# Antibody Fv variants against a Streptomyces DUF5133 protein

A phenylalanine near the end of a helix, with a glutamate next to it, is the most distinctive residue of the largely helical site considered here. The target is a DUF5133 domain-containing protein from Streptomyces, and the sequence shown may be a single domain of it.

Target sequence: MITPQPQILRALLARYADARIMQFENDTAANRSVLDDIAYTLCVTTGTCGIEEALATADDFLAGQQRAARAPRLSAPDTTPVSPTLAA

The binder is an antibody Fv, made of a heavy (VH) and a light (VL) variable domain.

Starting design: VH: QVQLQQSGPRLVRPSQTLSLTCAISGDSVSSTGFAYSWIRQSPSRGLEWLGRTYYRGSWNNDYAVSVKSRITVNPDTSRNQFTLQLNSVTPEDTALYYCAREIIAFRSYGVFYWGQGTLVTVSS VL: QSALTQPASVSGSPGQSITISCTGTSSDIGGRDSVSWYQQHPDKAPKVLLYDVSKRLSGVSSRFSGSKSGNTASLTISGLQAEDQADYHCSSETDSGLWVFGGGTKLTVL

Computed backbone of the complex, before any changes:
């Protein structure tokens, strides 16, 4: 993973959440395009190939940097290997 | 269009286990960016967030301190649903129970999807 | 007993502005910028209006606004309308990343 500044990564994640909430309310092509653009930026920033991997990688990075936002305890990968796509 | 459909018994006796099920349609219980949670509402306590389950590399759970010793929230990917189990119930657990979906990224941003609610009475 | 304190009821006349307060501690509202507000009409599930203190969902009227100062968050409804009559609930993330709610406020439009 590239080592982005944590504040930049948190800002991208906040923008992703906002875009997902906008899509929840109003599922339009424009809202999907904004969400896809942010998802792409997250993938580039985390050095990953898809949004699921990007979010997991970002969680791991921010957990290592500190619990600044007292994350909702979404993930500390305990014993799970970094198996990229073996989700059931 | 995501829908949450609740089921389960409406009467439970004290000391027994309250079990409720929430079926999800239009998306997967393991979908990226969401957590699935239970929230209850009573006149004396208002809305009370109980706990959630979510998939992020593996299955994860968070539970409210007040019920942590008695609660389990489990996903069921084969049936695309999630369940609440609340052990050792008392009349204080009488409430309208909602299943819900949170929008999450690095943290939860709130509870955006709510089921219809199931009134559960705990009484002898 | 709810974790966050809201007034039990507020009332206002059509066209007026009202404010509903939501008070917590430094371990929730004071330390986190994750306050949400929910509207609940009778016999309906709650519906999110605002998240992260002041961010309004796009379908929610700009008459609804949110703010916080210290340990107290506020929902303000301007230009009060009859359909605004409902219960209003606040919530906040805690330092542990869990959600806590206020006791709810019944808004009556006179």
């Amino acid at each position: 993973m590239i080592t982005p500044q944590p504040q930049i990564l948190r800002a991208l994640l906040a923008r992703y959440a906002d875009a997902r909430i906008m899509q929840f309310e109003n599922d339009t092509a424009a809202n999907r395009s904004v969400l896809d653009d942010i998802a792409y930026t997250l993938c580039v920033t985390t050095g990953t190939c898809g949004i699921e991997e990007a979010l997991a990688t970002a969680d791991d990075f921010l957990a290592g940097q500190q619990r600044a936002a007292r994350a909702p305890r979404l993930s500390a990968p305990d014993t799970t290997p970094v198996s990229p796509t073996l989700a059931a | 269009q995501v829908q949450l459909q609740q089921s389960g018994p409406r009467l439970v006796r004290p000391s027994q286990t309250l079990s409720l099920t929430c079926a999800i349609s239009g998306d997967s219980v393991s979908s990226t960016g969401f957590a699935y949670s239970w929230i209850r509402q009573s006149p004396s306590r208002g809305l009370e967030w109980l706990g959630r389950t979510y998939y992020r590399g593996s299955w994860n759970n968070d539970y409210a301190v007040s019920v942590k010793s008695r609660i389990t929230v489990n996903p069921d990917t084969s049936r695309n649903q999630f369940t609440l189990q609340l052990n050792s119930v008392t009349p204080e657990d009488t409430a309208l129970y909602y299943c819900a979906r949170e929008i999450i990224a690095f943290r939860s941003y709130g509870v955006f999807y709510w089921g219809q609610g199931t009134l559960v009475t705990v009484s002898s | 007993q709810s974790a966050l304190t809201q007034p039990a009821s507020v009332s206002g006349s059509p066209g007026q502005s009202i404010t509903i307060s939501c008070t917590g501690t430094s371990s929730d509202i004071g330390g986190r910028d994750s306050v949400s507000w929910y509207q609940q009409h009778p016999d309906k599930a709650p519906k999110v209006l605002l998240y992260d203190v002041s961010k309004r969902l796009s379908g929610v009227s700009s008459r609804f606004s949110g703010s916080k100062s210290g340990n107290t968050a506020s929902l303000t409804i301007s230009g009060l309308q009859a359909e605004d009559q409902a219960d209003y609930h606040c919530s906040s993330e805690t330092d542990s990343g869990l959600w806590v709610f206020g006791g709810g406020t019944k808004l009556t439009v006179l």

Structures and outcomes alike are computed: a model's rating of the interface, not an experiment, settles each comparison. Every round makes substitutions in the parent sequence, meaning the best design up to that point, and is judged against it. Binder residues are marked VH or VL and numbered sequentially along each chain, not by an antibody scheme. The first parent sequence is the starting design, which the model cannot place on the target with confidence.

1. VL G97I, in CDR-L3, makes no appreciable difference in silico. The substitution trades a flexible glycine for a branched hydrophobic side chain, which could help if it had a nonpolar surface to rest against. Neither version has a reliable placement on the target, however, so no contact can be assigned to either residue. The starting design remains the parent sequence.

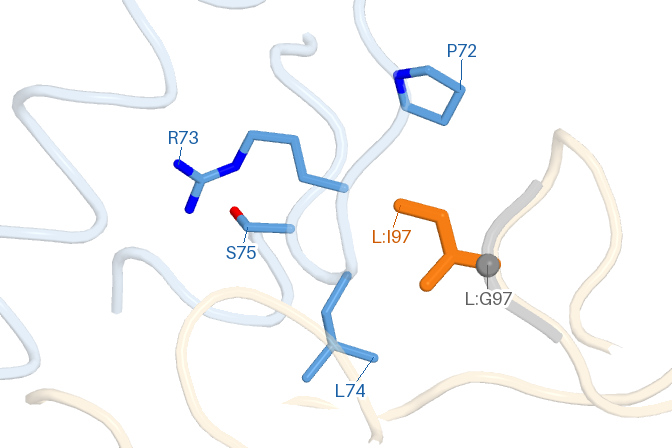
VL G97I near target Pro72, Arg73, Leu74 and Ser75, with the old binder laid onto the new pose, the old side chain in gray, the new one in orange and target residues in blue. Only one of the repeated predictions is pictured each time, with dashes for its possible hydrogen bonds; the text counts only contacts that most of the models share.

2. VH Y54W in CDR-H2 and VL R32M in CDR-L1 are together predicted to be tolerated, without any gain. One enlarges an aromatic side chain, and the other replaces a positive charge with a flexible nonpolar chain. The binding geometry is uncertain both before and after, so the round says little about what either position prefers. Neither substitution is kept.

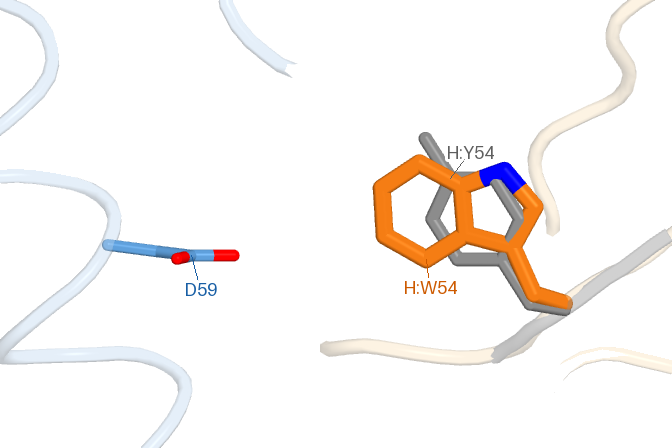
VH Y54W and target Asp59, with the old binder superimposed on the new pose.

3. With VH S58R, in CDR-H2, the Fv is about as likely to bind as the parent sequence, by the model. The serine has no dependable contacts to compare, while the much longer arginine lies against target Asp78, in the proline-rich C-terminal stretch. The charges are complementary, but the contact is modelled as simple packing rather than a salt bridge, and it brings no evident benefit. Serine stays.

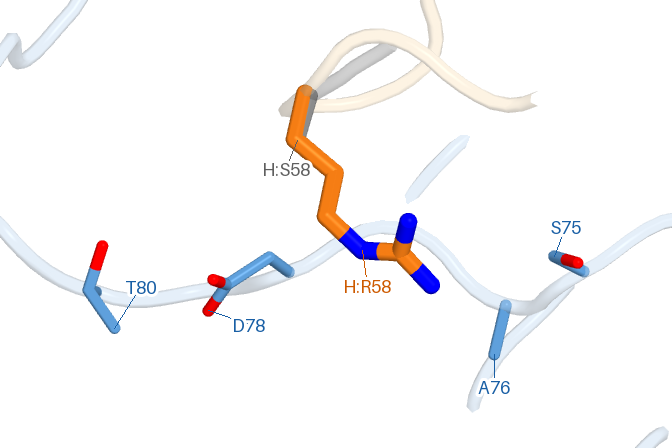
VH S58R with target Ser75, Ala76, Asp78 and Thr80.

4. The variant carrying VH Y54H in CDR-H2 and VL D33R in CDR-L1 outperforms the parent sequence in silico. The model can now place the Fv, yet the new residues do little directly: VH His54 holds no consistent contact, and VL Arg33 only grazes target Gln66. The smaller ring or the reversal of charge may let the loops approach the target more easily, but the contacts do not explain the gain, and neither substitution can be credited alone. Both are carried forward.

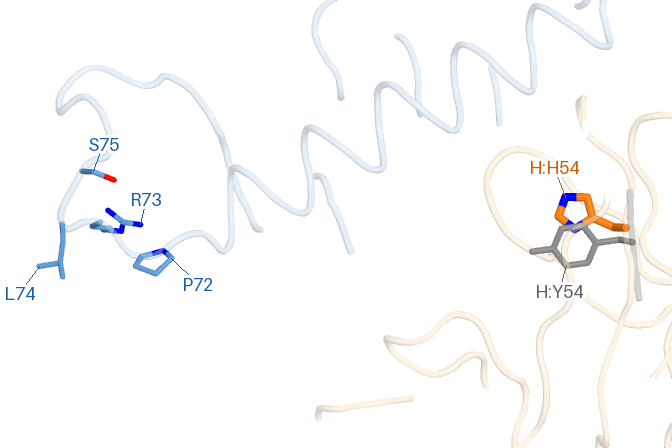
VH Y54H with target Pro72, Arg73, Leu74 and Ser75.

5. VL G31V, in CDR-L1, leaves predicted binding essentially unchanged. The glycine has no regular partner on the target, whereas the valine meets target Leu74 as the Fv changes position. Valine against leucine is a reasonable hydrophobic pairing, but as in round 3, a contact with the C-terminal stretch yields no advantage. The substitution is dropped.

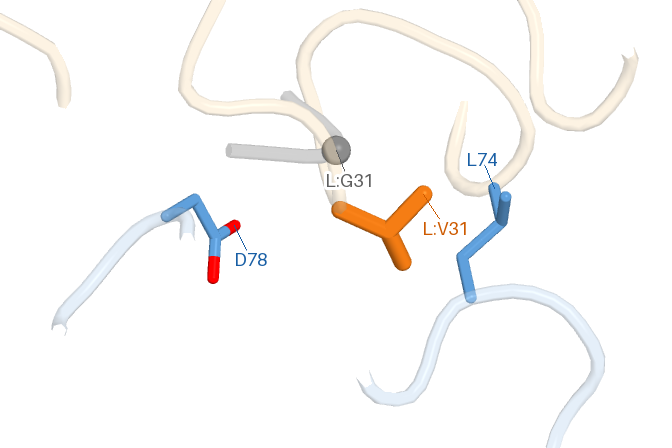
VL G31V with target Leu74 and Asp78.

6. VL Y51V, a framework substitution, is expected to give a weaker binder. In the parent sequence the tyrosine hydrogen bonds to target Asp18 and rests against target Ile21, serving a polar and a nonpolar residue one helical turn apart. Valine is shorter and has no hydroxyl, and with it the model no longer settles on a placement. The loss probably reflects one or both of the tyrosine's roles, which this round cannot separate. VL Tyr51 is retained.

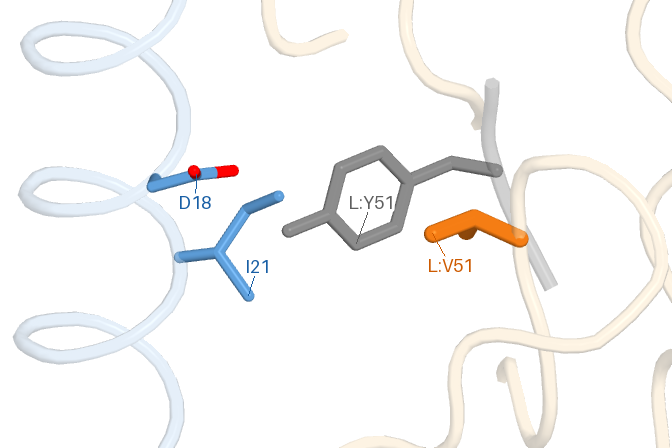
VL Y51V with target Asp18 and Ile21.

7. VL R32D, in CDR-L1, performs on a par with the parent sequence in silico. Neither the arginine nor the aspartate keeps up a contact with the target, although the modelled orientation moves. Indifference to a full charge reversal suggests that this side chain contributes little to the interface. The parent sequence keeps its arginine.

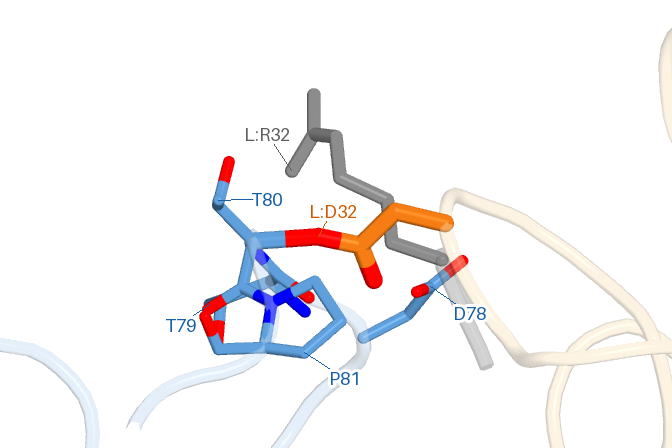
VL R32D near target Asp78, Thr79, Thr80 and Pro81, with the old binder laid onto the new pose.

8. VH T32A, in CDR-H1, is predicted to be strongly advantageous. The threonine makes a backbone hydrogen bond to target Arg20, hydrogen bonds to target Glu52, and lies against target Glu52 and Leu55. Alanine keeps the backbone bond, adds another to target Tyr16, and fits against target Ile51 and Glu52, giving up the hydrogen bond to the glutamate. The Fv also shifts as a whole. VH Tyr109 reaches target Ile21, and VH Phe112 and VL Val48 close on target Phe24, while target Asp18 loses its hydrogen bond from VL Tyr51 and its salt bridge and packing with VL Lys55. A plausible reading is that the smaller side chain lets the loop sit closer to the helices, and that the added backbone bonding and hydrophobic burial outweigh the lost polar contacts. This variant becomes the parent sequence.

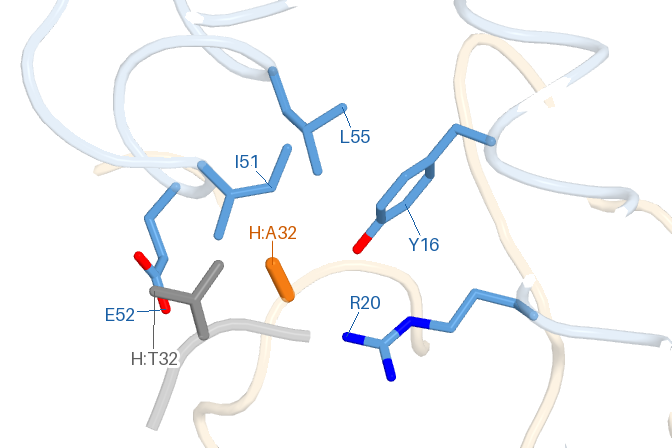
VH T32A with target Tyr16, Arg20, Ile51, Glu52 and Leu55.

9. Combining VH F112A in CDR-H3 with VL L57Y in CDR-L2 makes the Fv far less likely to bind, by the model. In the parent sequence, VH Phe112 covers target Ile21 and Phe24, and VL Leu57 touches target Phe24 and Glu25. The variant has no trustworthy placement. One substitution removes a ring beside target Phe24 and the other introduces one, so a cavity, crowding or both could be responsible. The round cannot apportion the loss, and both substitutions are discarded.

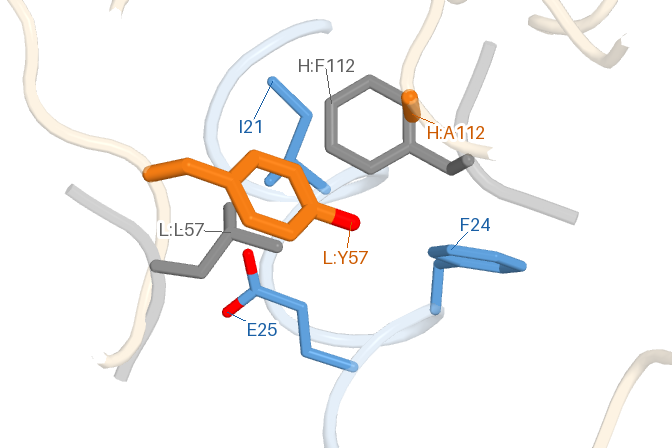
VL L57Y and VH F112A with target Ile21, Phe24 and Glu25.

10. VH S108T, in CDR-H3, underperforms the parent sequence in silico. Neither residue is in steady contact with the target, so direct interactions do not account for the result. Threonine keeps the hydroxyl but adds a methyl group close to the backbone, which might alter the shape of the loop and would fit the shift seen in the Fv's position. Serine is kept.

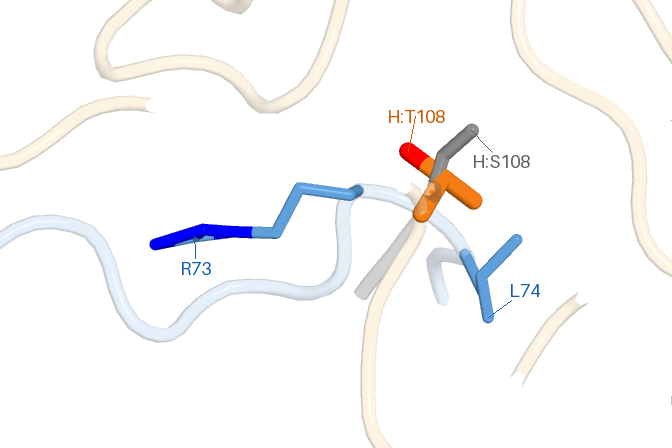
VH S108T near target Arg73 and Leu74, with the old binder superimposed on the new pose.

11. VH I103Y, also in CDR-H3, is predicted to be severely damaging. The isoleucine sits against target Arg20 and Ile21, where a compact aliphatic group suits both the hydrocarbon stem of the arginine and its nonpolar neighbour. With tyrosine, the model loses confidence in the complex. A long, rigid ring with a polar tip probably cannot be accommodated so close to the helix. The parent sequence is unchanged.

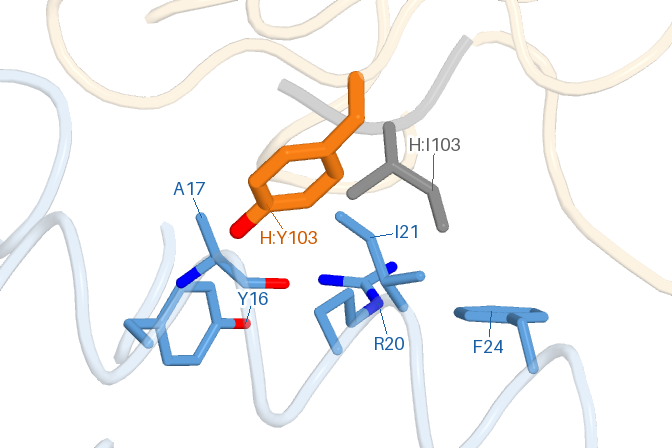
VH I103Y with target Tyr16, Ala17, Arg20, Ile21 and Phe24.

12. The VH R107A variant, altered in CDR-H3, is expected to be a much weaker binder. The arginine makes only a glancing contact with target Pro84, yet with alanine the Fv can no longer be placed reliably. So slight a contact does not explain so large a loss. The arginine may support the loop's conformation or supply useful charge near an acidic part of the target, but both ideas are conjecture. VH Arg107 stays.

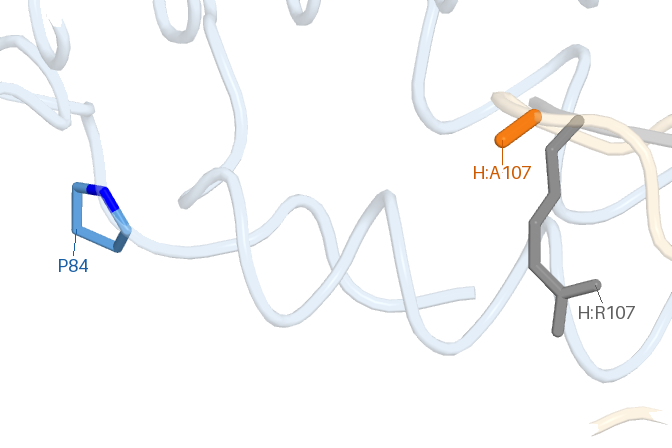
VH R107A with target Pro84.

13. VL W99Y, in CDR-L3, makes the Fv more likely to bind, by the model. Neither aromatic residue has a lasting contact with the target, and the differences appear in CDR-H3 as the Fv repositions. VH Ile103 gains target Ala17, while VH Phe106 leaves target Leu13 and picks up target Asp59 and Gln66. The end of CDR-L3 commonly lies against CDR-H3 in antibodies, so the smaller ring may act indirectly by giving that loop room to settle. The substitution joins the parent sequence.

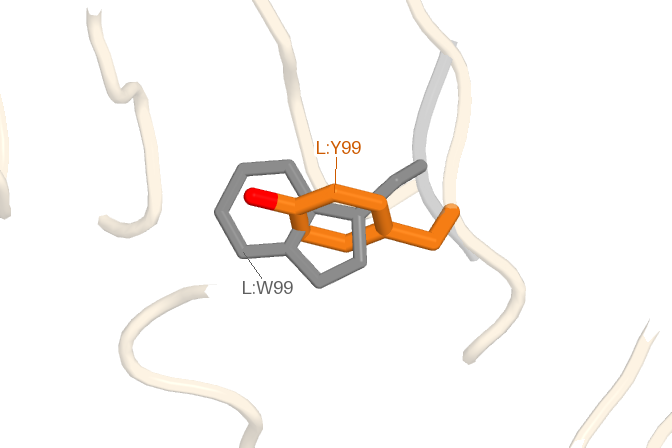
VL W99Y, with no target residue close enough to be drawn.

14. VL G97N, in CDR-L3, is predicted to be tolerated but no improvement. Asparagine, like the glycine it replaces, finds no steady partner on the target. Elsewhere, VL Val48 slips away from target Phe24 at no evident cost, which suggests that this contact is a minor one. As with isoleucine in round 1, adding a side chain here brings nothing, and glycine remains.

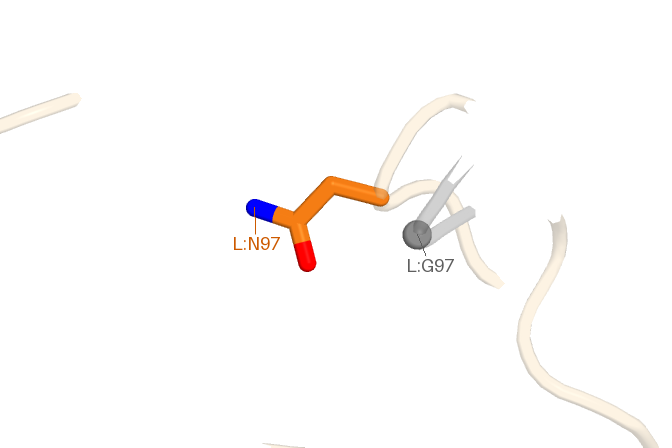
VL G97N, with no target residue within drawing range.

15. VL L57Y, in CDR-L2 and this time on its own, underperforms by a wide margin in silico. The leucine lies against target Phe24 and Glu25, and replacing it leaves the model without a dependable arrangement of the complex. The likely reason is that the space fits a medium aliphatic side chain but not a longer, flat ring. This substitution could therefore suffice to explain round 9, and the effect of VH F112A alone remains unknown. Leucine is retained.

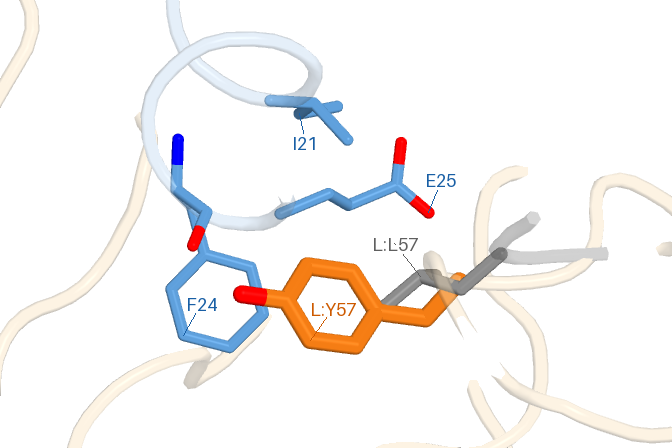
VL L57Y with target Ile21, Phe24 and Glu25, the variant laid onto the earlier design's pose.

16. VH I103L, in CDR-H3, is expected to give a far weaker binder. Isoleucine touches target Ala17, Arg20 and Ile21, whereas leucine keeps the alanine and isoleucine contacts but loses the arginine. The Fv moves, breaking the backbone hydrogen bond between VH Ala32 and target Tyr16, and parting VH Phe106 from target Asp59 and VL Val48 from target Phe24. A renewed salt bridge from VL Lys55 to target Asp18 does not compensate. Leucine and isoleucine are isomers that differ in where they branch, so this result, taken with round 11, suggests that the position needs a particular shape as well as hydrophobicity. The substitution is not kept.

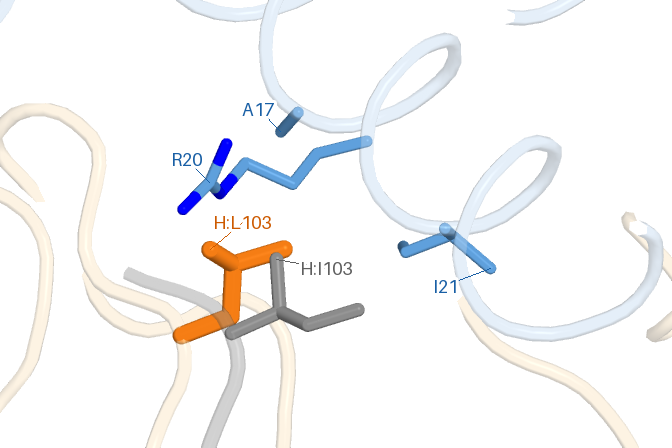
VH I103L with target Ala17, Arg20 and Ile21.

The best design overall is the one from round 13, carrying VH T32A, VH Y54H, VL D33R and VL W99Y. It far outperforms the starting design in silico, and its interface is predicted with confidence.

Final design: VH: QVQLQQSGPRLVRPSQTLSLTCAISGDSVSSAGFAYSWIRQSPSRGLEWLGRTHYRGSWNNDYAVSVKSRITVNPDTSRNQFTLQLNSVTPEDTALYYCAREIIAFRSYGVFYWGQGTLVTVSS VL: QSALTQPASVSGSPGQSITISCTGTSSDIGGRRSVSWYQQHPDKAPKVLLYDVSKRLSGVSSRFSGSKSGNTASLTISGLQAEDQADYHCSSETDSGLYVFGGGTKLTVL

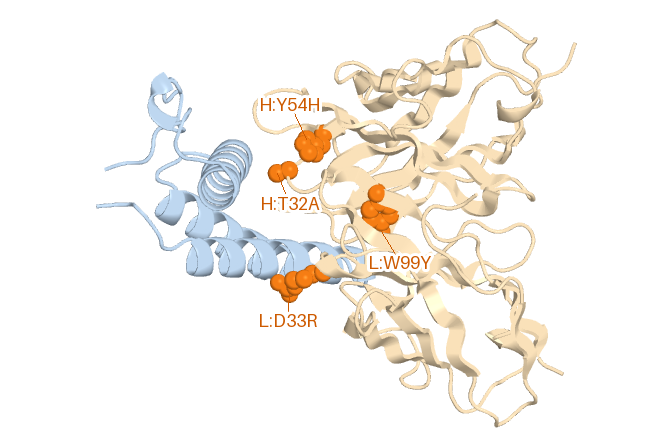
The whole final complex, with the target in pale blue, the binder in pale orange and the side chains that differ from the start as orange spheres.

The predictions favor a binder that fits closely along the target helix bearing Ala17, Arg20, Ile21 and Phe24. Isoleucine is the preferred side chain at VH 103, where it meets the first three of these. Target Phe24 is surrounded by the aromatic VH Phe112 and VH Tyr113 and the aliphatic VL Val48 and VL Leu57, of which only the leucine is tested alone. VL 51 suits a tyrosine, which in the final model again hydrogen bonds to target Asp18 while lying against target Ile21.

Where that helix meets the one bearing target Ile51 and Glu52, the model favors a small residue at VH 32, with alanine allowing backbone hydrogen bonds to target Tyr16 and Arg20. Further along, VH Phe106 rests on target Asp59, Leu62 and Gln66. Acidic residues are met by polar partners, with VH Arg56 forming a salt bridge to target Asp59 and VL Ser58 hydrogen bonding to target Glu25. These three binder positions are not varied, so their roles rest on the modelled structure alone.

Away from the main contacts, the predictions prefer tyrosine to tryptophan at VL 99, keep VH Arg107 and VH Ser108, and support VH His54 and VL Arg33 only as a pair. They argue against a bulky ring at VH 103 or VL 57, against shortening VL Tyr51 to valine, and against assuming that a conservative substitution in CDR-H3 is harmless. New contacts with the target's C-terminal stretch bring no predicted gain.